User: An arginine at the very end of the target, an Agenet domain-containing protein from Undibacterium, lies in the site chosen for a 67-residue minibinder. How does the binder meet it?

Target: MNFKKSAFRSSLAILALSLSTSAFAELCTVGRATQVLWKGDWYKATITEAAPDKCKITYVGYTADDDEWVGPERLKIKVLWKGDWYPGRVIKKEGTSYLIGYDGYTSDDNEIVPLSRIQVR

Starting binder: SEYYEELQRELEQYKREYEERRREAAAAGASEEELADMEDEYIDRAARYKVEMSRVAEEELEEALRQ

Structure prediction before any mutation:
Amino acid sequence: MNFKKSAFRSSLAILALSLSTSAFAELCTVGRATQVLWKGDWYKATITEAAPDKCKITYVGYTADDDEWVGPERLKIKVLWKGDWYPGRVIKKEGTSYLIGYDGYTSDDNEIVPLSRIQVR
Amino acid sequence: SEYYEELQRELEQYKREYEERRREAAAAGASEEELADMEDEYIDRAARYKVEMSRVAEEELEEALRQ
């Protein structure tokens, strides 16, 4: 029984199939520095856990005893628009997309955008 | 208009200066928090130019329609 060569032609397809994005299409990037709105002011925080509609955060300078789960409307964000980042806010999550507003603009400019157009800051 | 174009030039210069400072800070080993602080300031300041440019463009359009 001769154990002779098989065709060496299948290696390209494997690379294409092994690419996977993060399992979560979430605004919450664990480990990311951000700011959280609390009682009208912005406080620096780090994202420590992600859930579909909220991030767990630790406030800079405080212990995990003060951690809280926050919705996307409490996160300081930037929005990509025409190649530039603008300050904005999440008004609400719409499935896998987000309704956002632009700081300094009216609600007429509110927009539903995919995750690829927003990041915490 | 001359004012609109001046705002645009100032914004572009500020953007280039920010990008240079960010590259230099990253090369010098700045922390993720330090880089985030630099970007946060840039985003807010750049937006002031963009909002003013939008208001000026609206005013110039309104004036053109009156003529």

Advisor: All structures and outcomes here come from computational prediction, with nothing measured experimentally. That arginine, target R121, pairs with binder D40 and D44. Their helix, the binder's second, also crosses the target's W85–Y86–P87 strand and reaches its G104–Y105 loop. The starting binder is the reference until a design outranks it.

User: Binder K50 touches target Y86 and Y105, V51 lies against G104 and Y105, and S54 hydrogen-bonds to Y105. What do K50S, V51A and S54H do?

Advisor: The design ranks worse. S50 keeps only Y86, while A51 and H54 rest on Y105. Lost hydrogen bonds to that tyrosine may contribute.

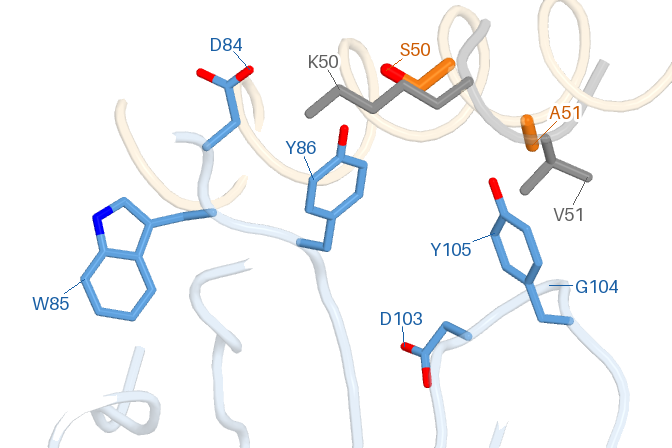
K50S and V51A near target Y86 and Y105, with old side chains gray, new ones orange and target residues blue. Only one of the repeated predictions is pictured each time, with dashes for its possible hydrogen bonds; some don't hold up in repeat predictions, and the text doesn't count them.

User: Take D40L, V51Y and R55N. D40 hydrogen-bonds to target Q35 and pairs with K76 and R121, V51 meets the loop, and R55 has no lasting partner.

Advisor: These are predicted to be severely damaging, leaving no reliable binding mode. Leucine cannot balance the positive charges, and tyrosine may crowd the loop.

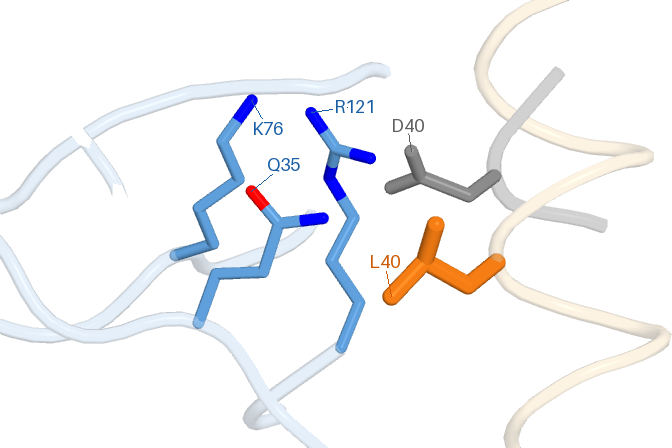
D40L with target Q35, K76 and R121.

User: And V51A, at target G104 and Y105, with E58R, away from the contacts?

Advisor: The calculation disfavors them. A51 only grazes Y105, R58 finds no partner, and binder S54 loses its hydrogen bond. Alanine seems too short in this setting.

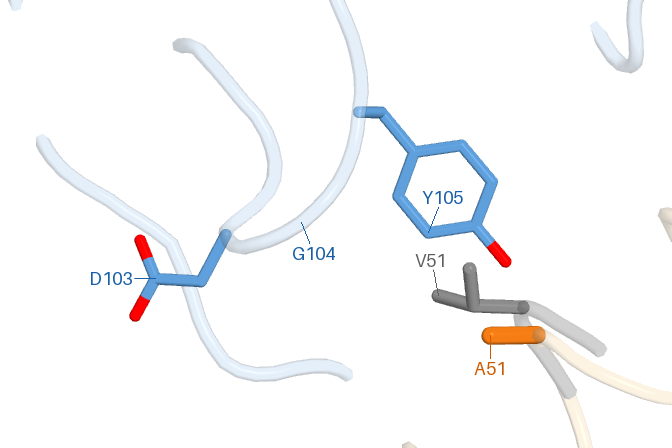
V51A beside target G104 and Y105.

User: K15, on the first helix, pairs with target D84, D40 with K76 and R121, and A47 touches P87. What about K15L, D40G and A47E?

Advisor: They are predicted to weaken binding greatly, and the binder's placement becomes uncertain. Salt bridges are removed from both helices, so blame may be shared.

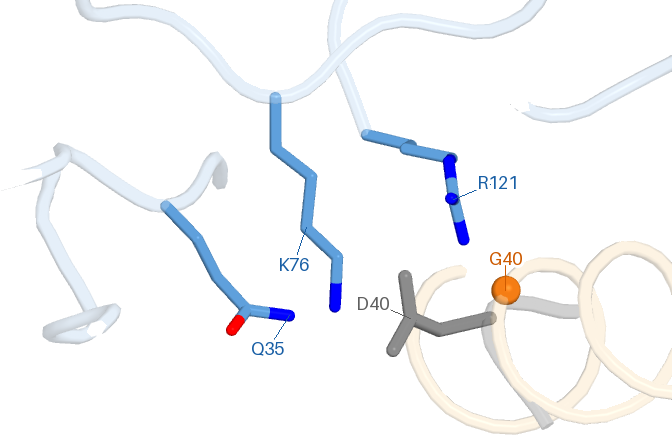
D40G near target Q35, K76 and R121, laid onto the earlier pose.

User: How do Q8E, A36D and D37E fare? Only D37 has a steady partner, target K44.

Advisor: They are predicted to be tolerated, with little change in rank. D36 gains a salt bridge to target R32, but E37 hardly reaches K44 and binder D40 loses Q35. The gains and losses may cancel.

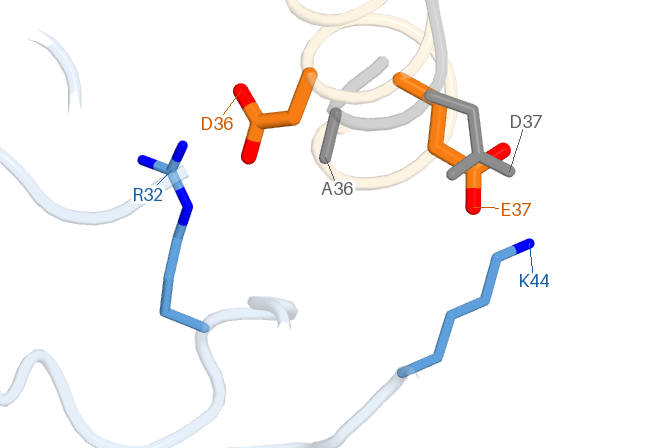
D37E and A36D with target R32 and K44.

User: What of just K50S and V51A, where the old residues cover target Y86, G104 and Y105?

Advisor: The pair is predicted to diminish binding. S50 merely brushes Y86, and A51 brushes Y105, suggesting that the shorter side chains leave a gap here.

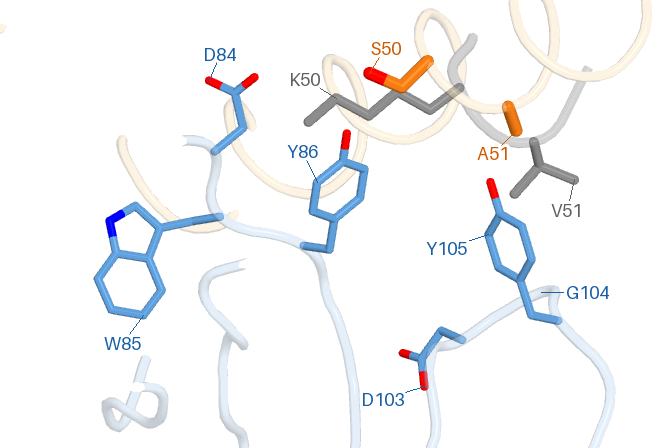
K50S and V51A facing target Y86, G104 and Y105.

User: D44 pairs with target R121, and V51 sits on the loop. What follows from D44W and V51A?

Advisor: The design ranks far worse, with no dependable complex. Earlier V51A designs stayed docked, which points toward tryptophan, bulky and uncharged, as the larger problem.

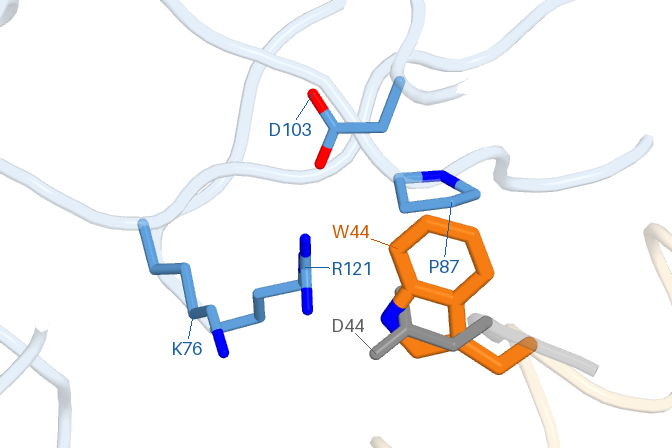
D44W among target K76, P87, D103 and R121.

User: Consider A47N, at target P87, and K50I, at Y86 and Y105.

Advisor: The calculation is roughly neutral. N47 keeps P87 and hydrogen-bonds to the target's D103 backbone, perhaps offsetting I50's faint contacts and the loss of binder K15's salt bridge.

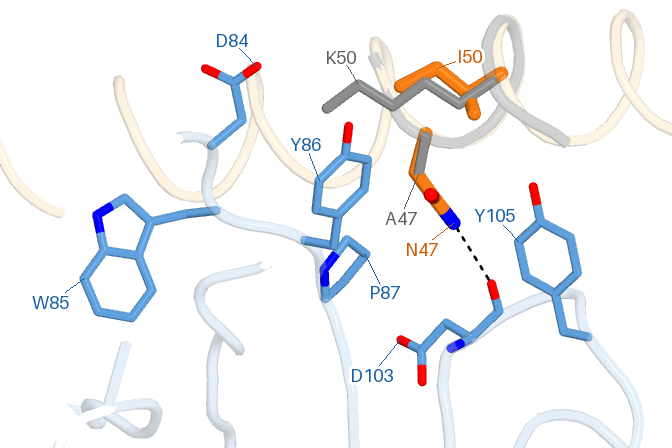
K50I and A47N near target Y86, P87, D103 and Y105.

User: E33 grazes target K44, while D40 and D44 share R121. What about E33K, D40Y and D44N?

Advisor: They are strongly disfavored, and no convincing pose emerges. Each removes a negative charge facing a positive residue, probably undoing the electrostatic match.

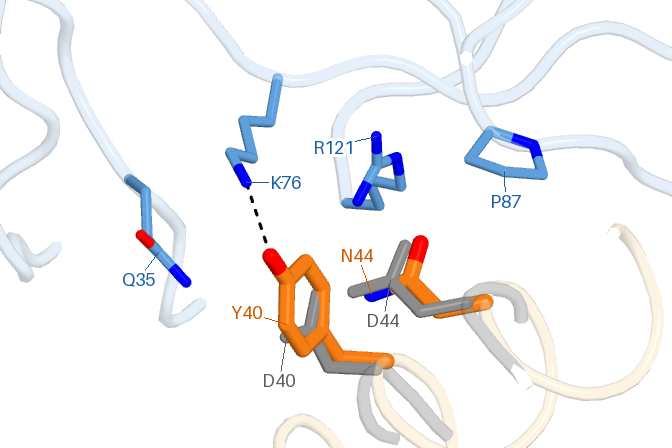
D40Y and D44N with target Q35, K76 and R121.

User: And D37S with V51T, at target K44 and the G104–Y105 loop respectively?

Advisor: This is predicted to weaken binding. S37 loses K44, and T51 hydrogen-bonds to Y105 while binder S54 stops doing so. New polar contacts apparently fail to repay those losses.

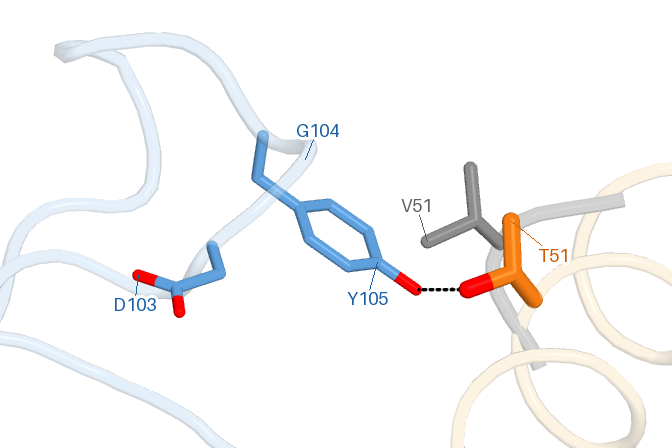
V51T beside target G104 and Y105.

User: D37 pairs with target K44, binder D44 with R121, and K50 touches Y86 and Y105. How do D37E, D44K and K50L do?

Advisor: They rank much worse, without a trustworthy pose. D37E and a hydrophobic residue at 50 each appeared in tolerated designs, so repulsion between the new lysine and target R121 is the likeliest cause.

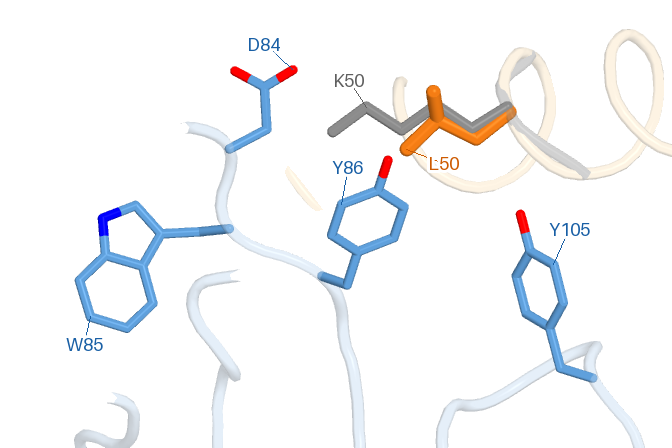
K50L near target Y86 and Y105, laid onto the earlier pose.

User: I43 nestles against target W85, Y86, P87 and R121, between the salt bridges of D40 and D44. What about D40N, I43D and D44N?

Advisor: They are predicted to diminish binding sharply, and docking becomes unreliable. Neutral amides cannot form salt bridges, and burying aspartate against a hydrophobic patch is probably costly.

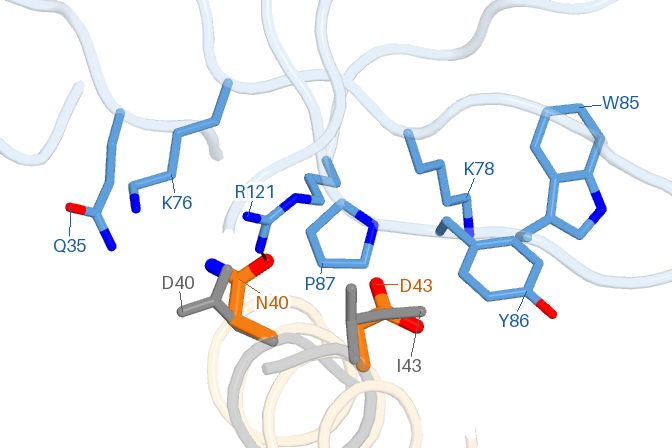
I43D and D40N with target K76, W85, Y86, P87 and R121.

User: A47 touches target P87, and S54 hydrogen-bonds to Y105. What do A47G and S54H do?

Advisor: They are predicted to boost binding, and this design becomes the reference. H54 lies against Y105, while G47 scarcely touches P87. Ring packing may help, and glycine may let the helix settle differently, though neither mutation is isolated.

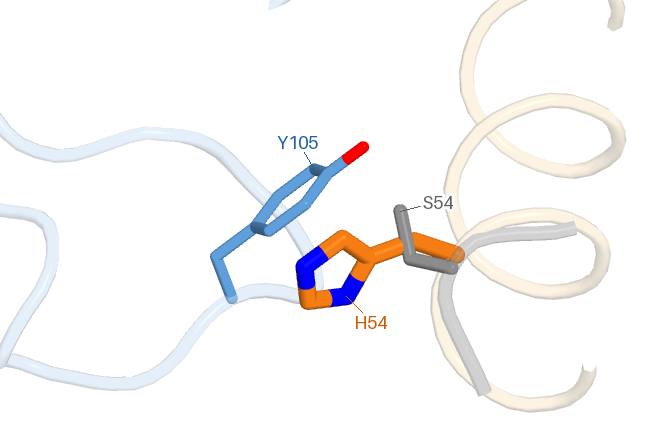
S54H beside target Y105.

User: On that reference, what about D37E, E39Q and D40S? The old residues pair with target K44, K78 and K76/R121 respectively.

Advisor: They are predicted to be highly damaging, with no credible complex. Neutralizing both 39 and 40 probably leaves the target's positive cluster without enough partners.

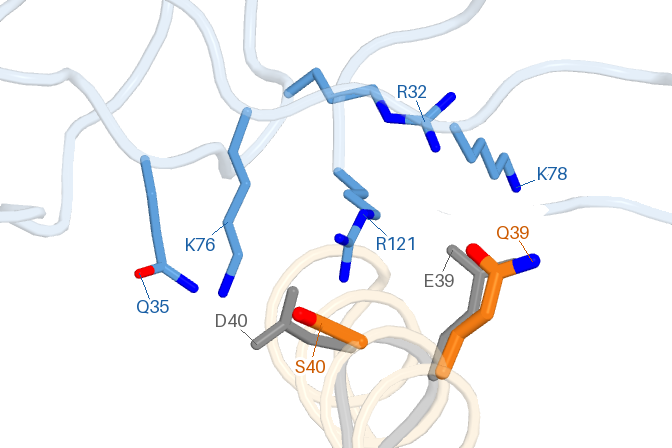
E39Q and D40S near target K76, K78 and R121, laid onto the earlier pose.

User: K50 now touches target Y86 and the W85 backbone, V51 meets G104 and Y105, and E60 has no partner. What of K50S, V51A and E60A?

Advisor: The calculation favors them, making this the new reference. S50 touches Y86 and makes a backbone hydrogen bond with Y105, and A51 retains both loop contacts. The same pair ranked worse earlier, even alongside H54, so G47 may let these small residues sit closer. A60 contacts nothing, but an indirect effect is possible.

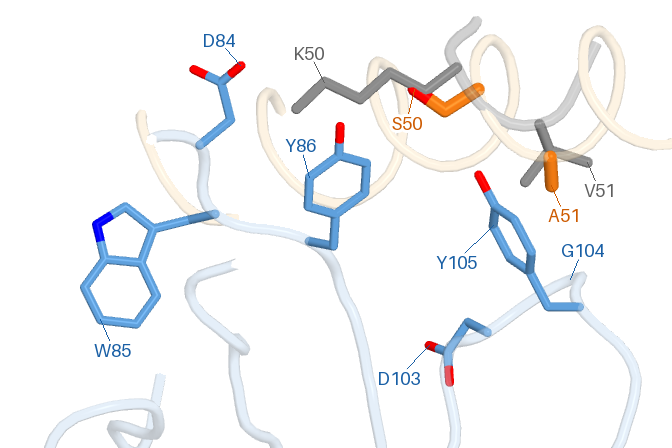
V51A and K50S facing target Y86, G104 and Y105.

User: E39 pairs with target K78, and both D40 and D44 now pair with K76 and R121. How about E39Q, D40A and D44W?

Advisor: The design ranks far worse and has no reliable placement. Stripping out the central acids likely removes what positions the helix.

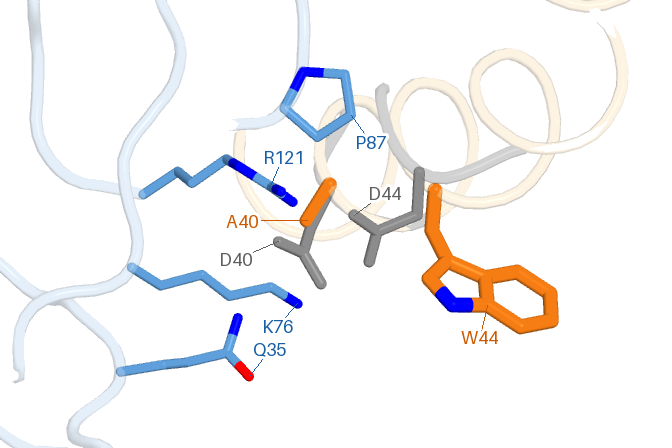
D44W and D40A near target K76 and R121, laid onto the earlier pose.

User: L35 has no partner, D37 pairs with target K44, and H54 lies on Y105. What about L35E, D37E and H54R?

Advisor: They are disfavored. R54 keeps Y105 and adds a salt bridge to target D109, and E37 holds K44, though binder E33 loses its pairing with that lysine. The contacts do not clearly explain the decline.

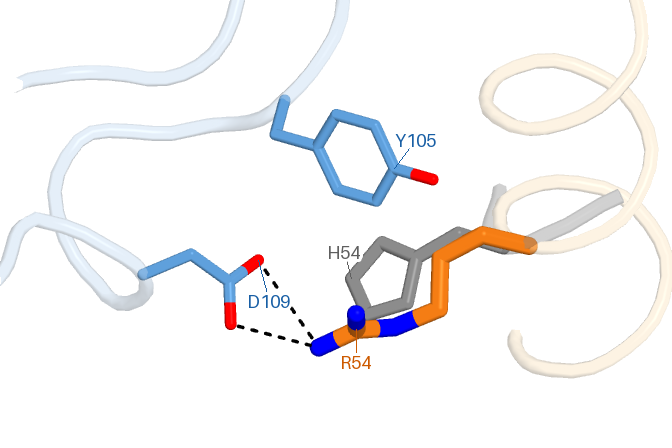
H54R with target Y105 and D109.

User: Take D37S, D40N and R55L, where the old residues meet target K44, the Q35/K76/R121 cluster and, faintly, G104.

Advisor: These are predicted to weaken binding. S37 and L55 have no steady partners, N40 only rests against R121, and binder E33 and D44 each lose a salt bridge. Asparagine's similar shape apparently cannot replace the charge.

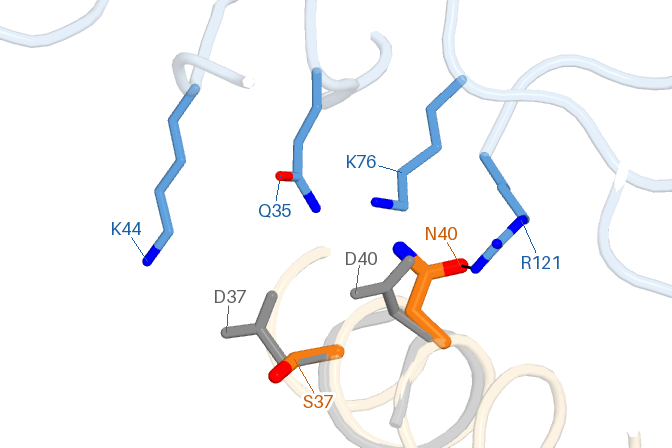
D40N and D37S with target Q35, K44, K76 and R121.

User: S50 touches target Y86 and Y105, and H54 lies on Y105. What do S50Y and H54M do?

Advisor: The design ranks worse. Y50 adds contact with target D84 and M54 stays on Y105, but binder A51 loses Y105. The added bulk may hold the helix off the loop.

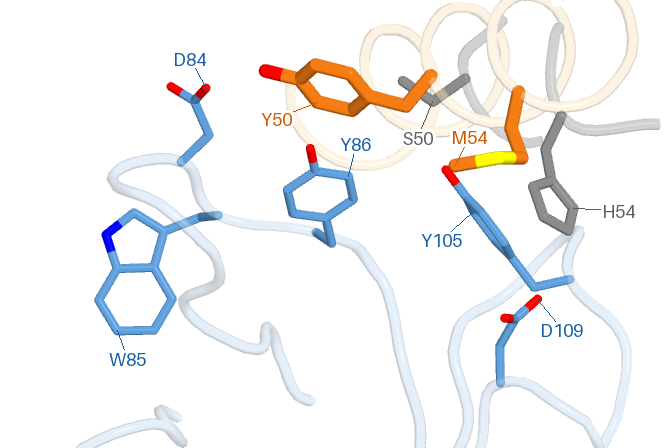
S50Y and H54M near target D84, Y86 and Y105.

User: Which design is best overall?

Advisor: The one carrying A47G, K50S, V51A, S54H and E60A. It ranks far better than the start, with a confidently predicted interface.

Final binder: SEYYEELQRELEQYKREYEERRREAAAAGASEEELADMEDEYIDRAGRYSAEMHRVAEEALEEALRQ

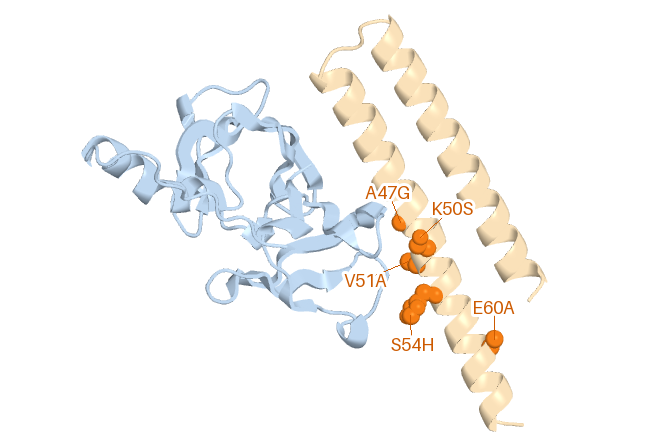
The final complex, with the target pale blue, the binder pale orange and side chains that differ from the start as orange spheres.

User: What does this target want from a binder?

Advisor: The predictions favor an acidic helix face, with D40 and D44 meeting target K76 and R121, E39 meeting K78, and E33 and D37 meeting K44. Binder K15 pairs with target D84, and hydrophobic I43 covers W85, Y86 and P87. Further along, they favor small residues at 47, 50 and 51 as a set, with histidine at 54 against target Y105.

They disfavor shrinking 50 and 51 while 47 remains alanine, and added bulk at those two positions brings no gain. Above all, they argue against giving up the acids at 40 and 44: every design that does so ranks worse, usually by far, although those mutations always come with others.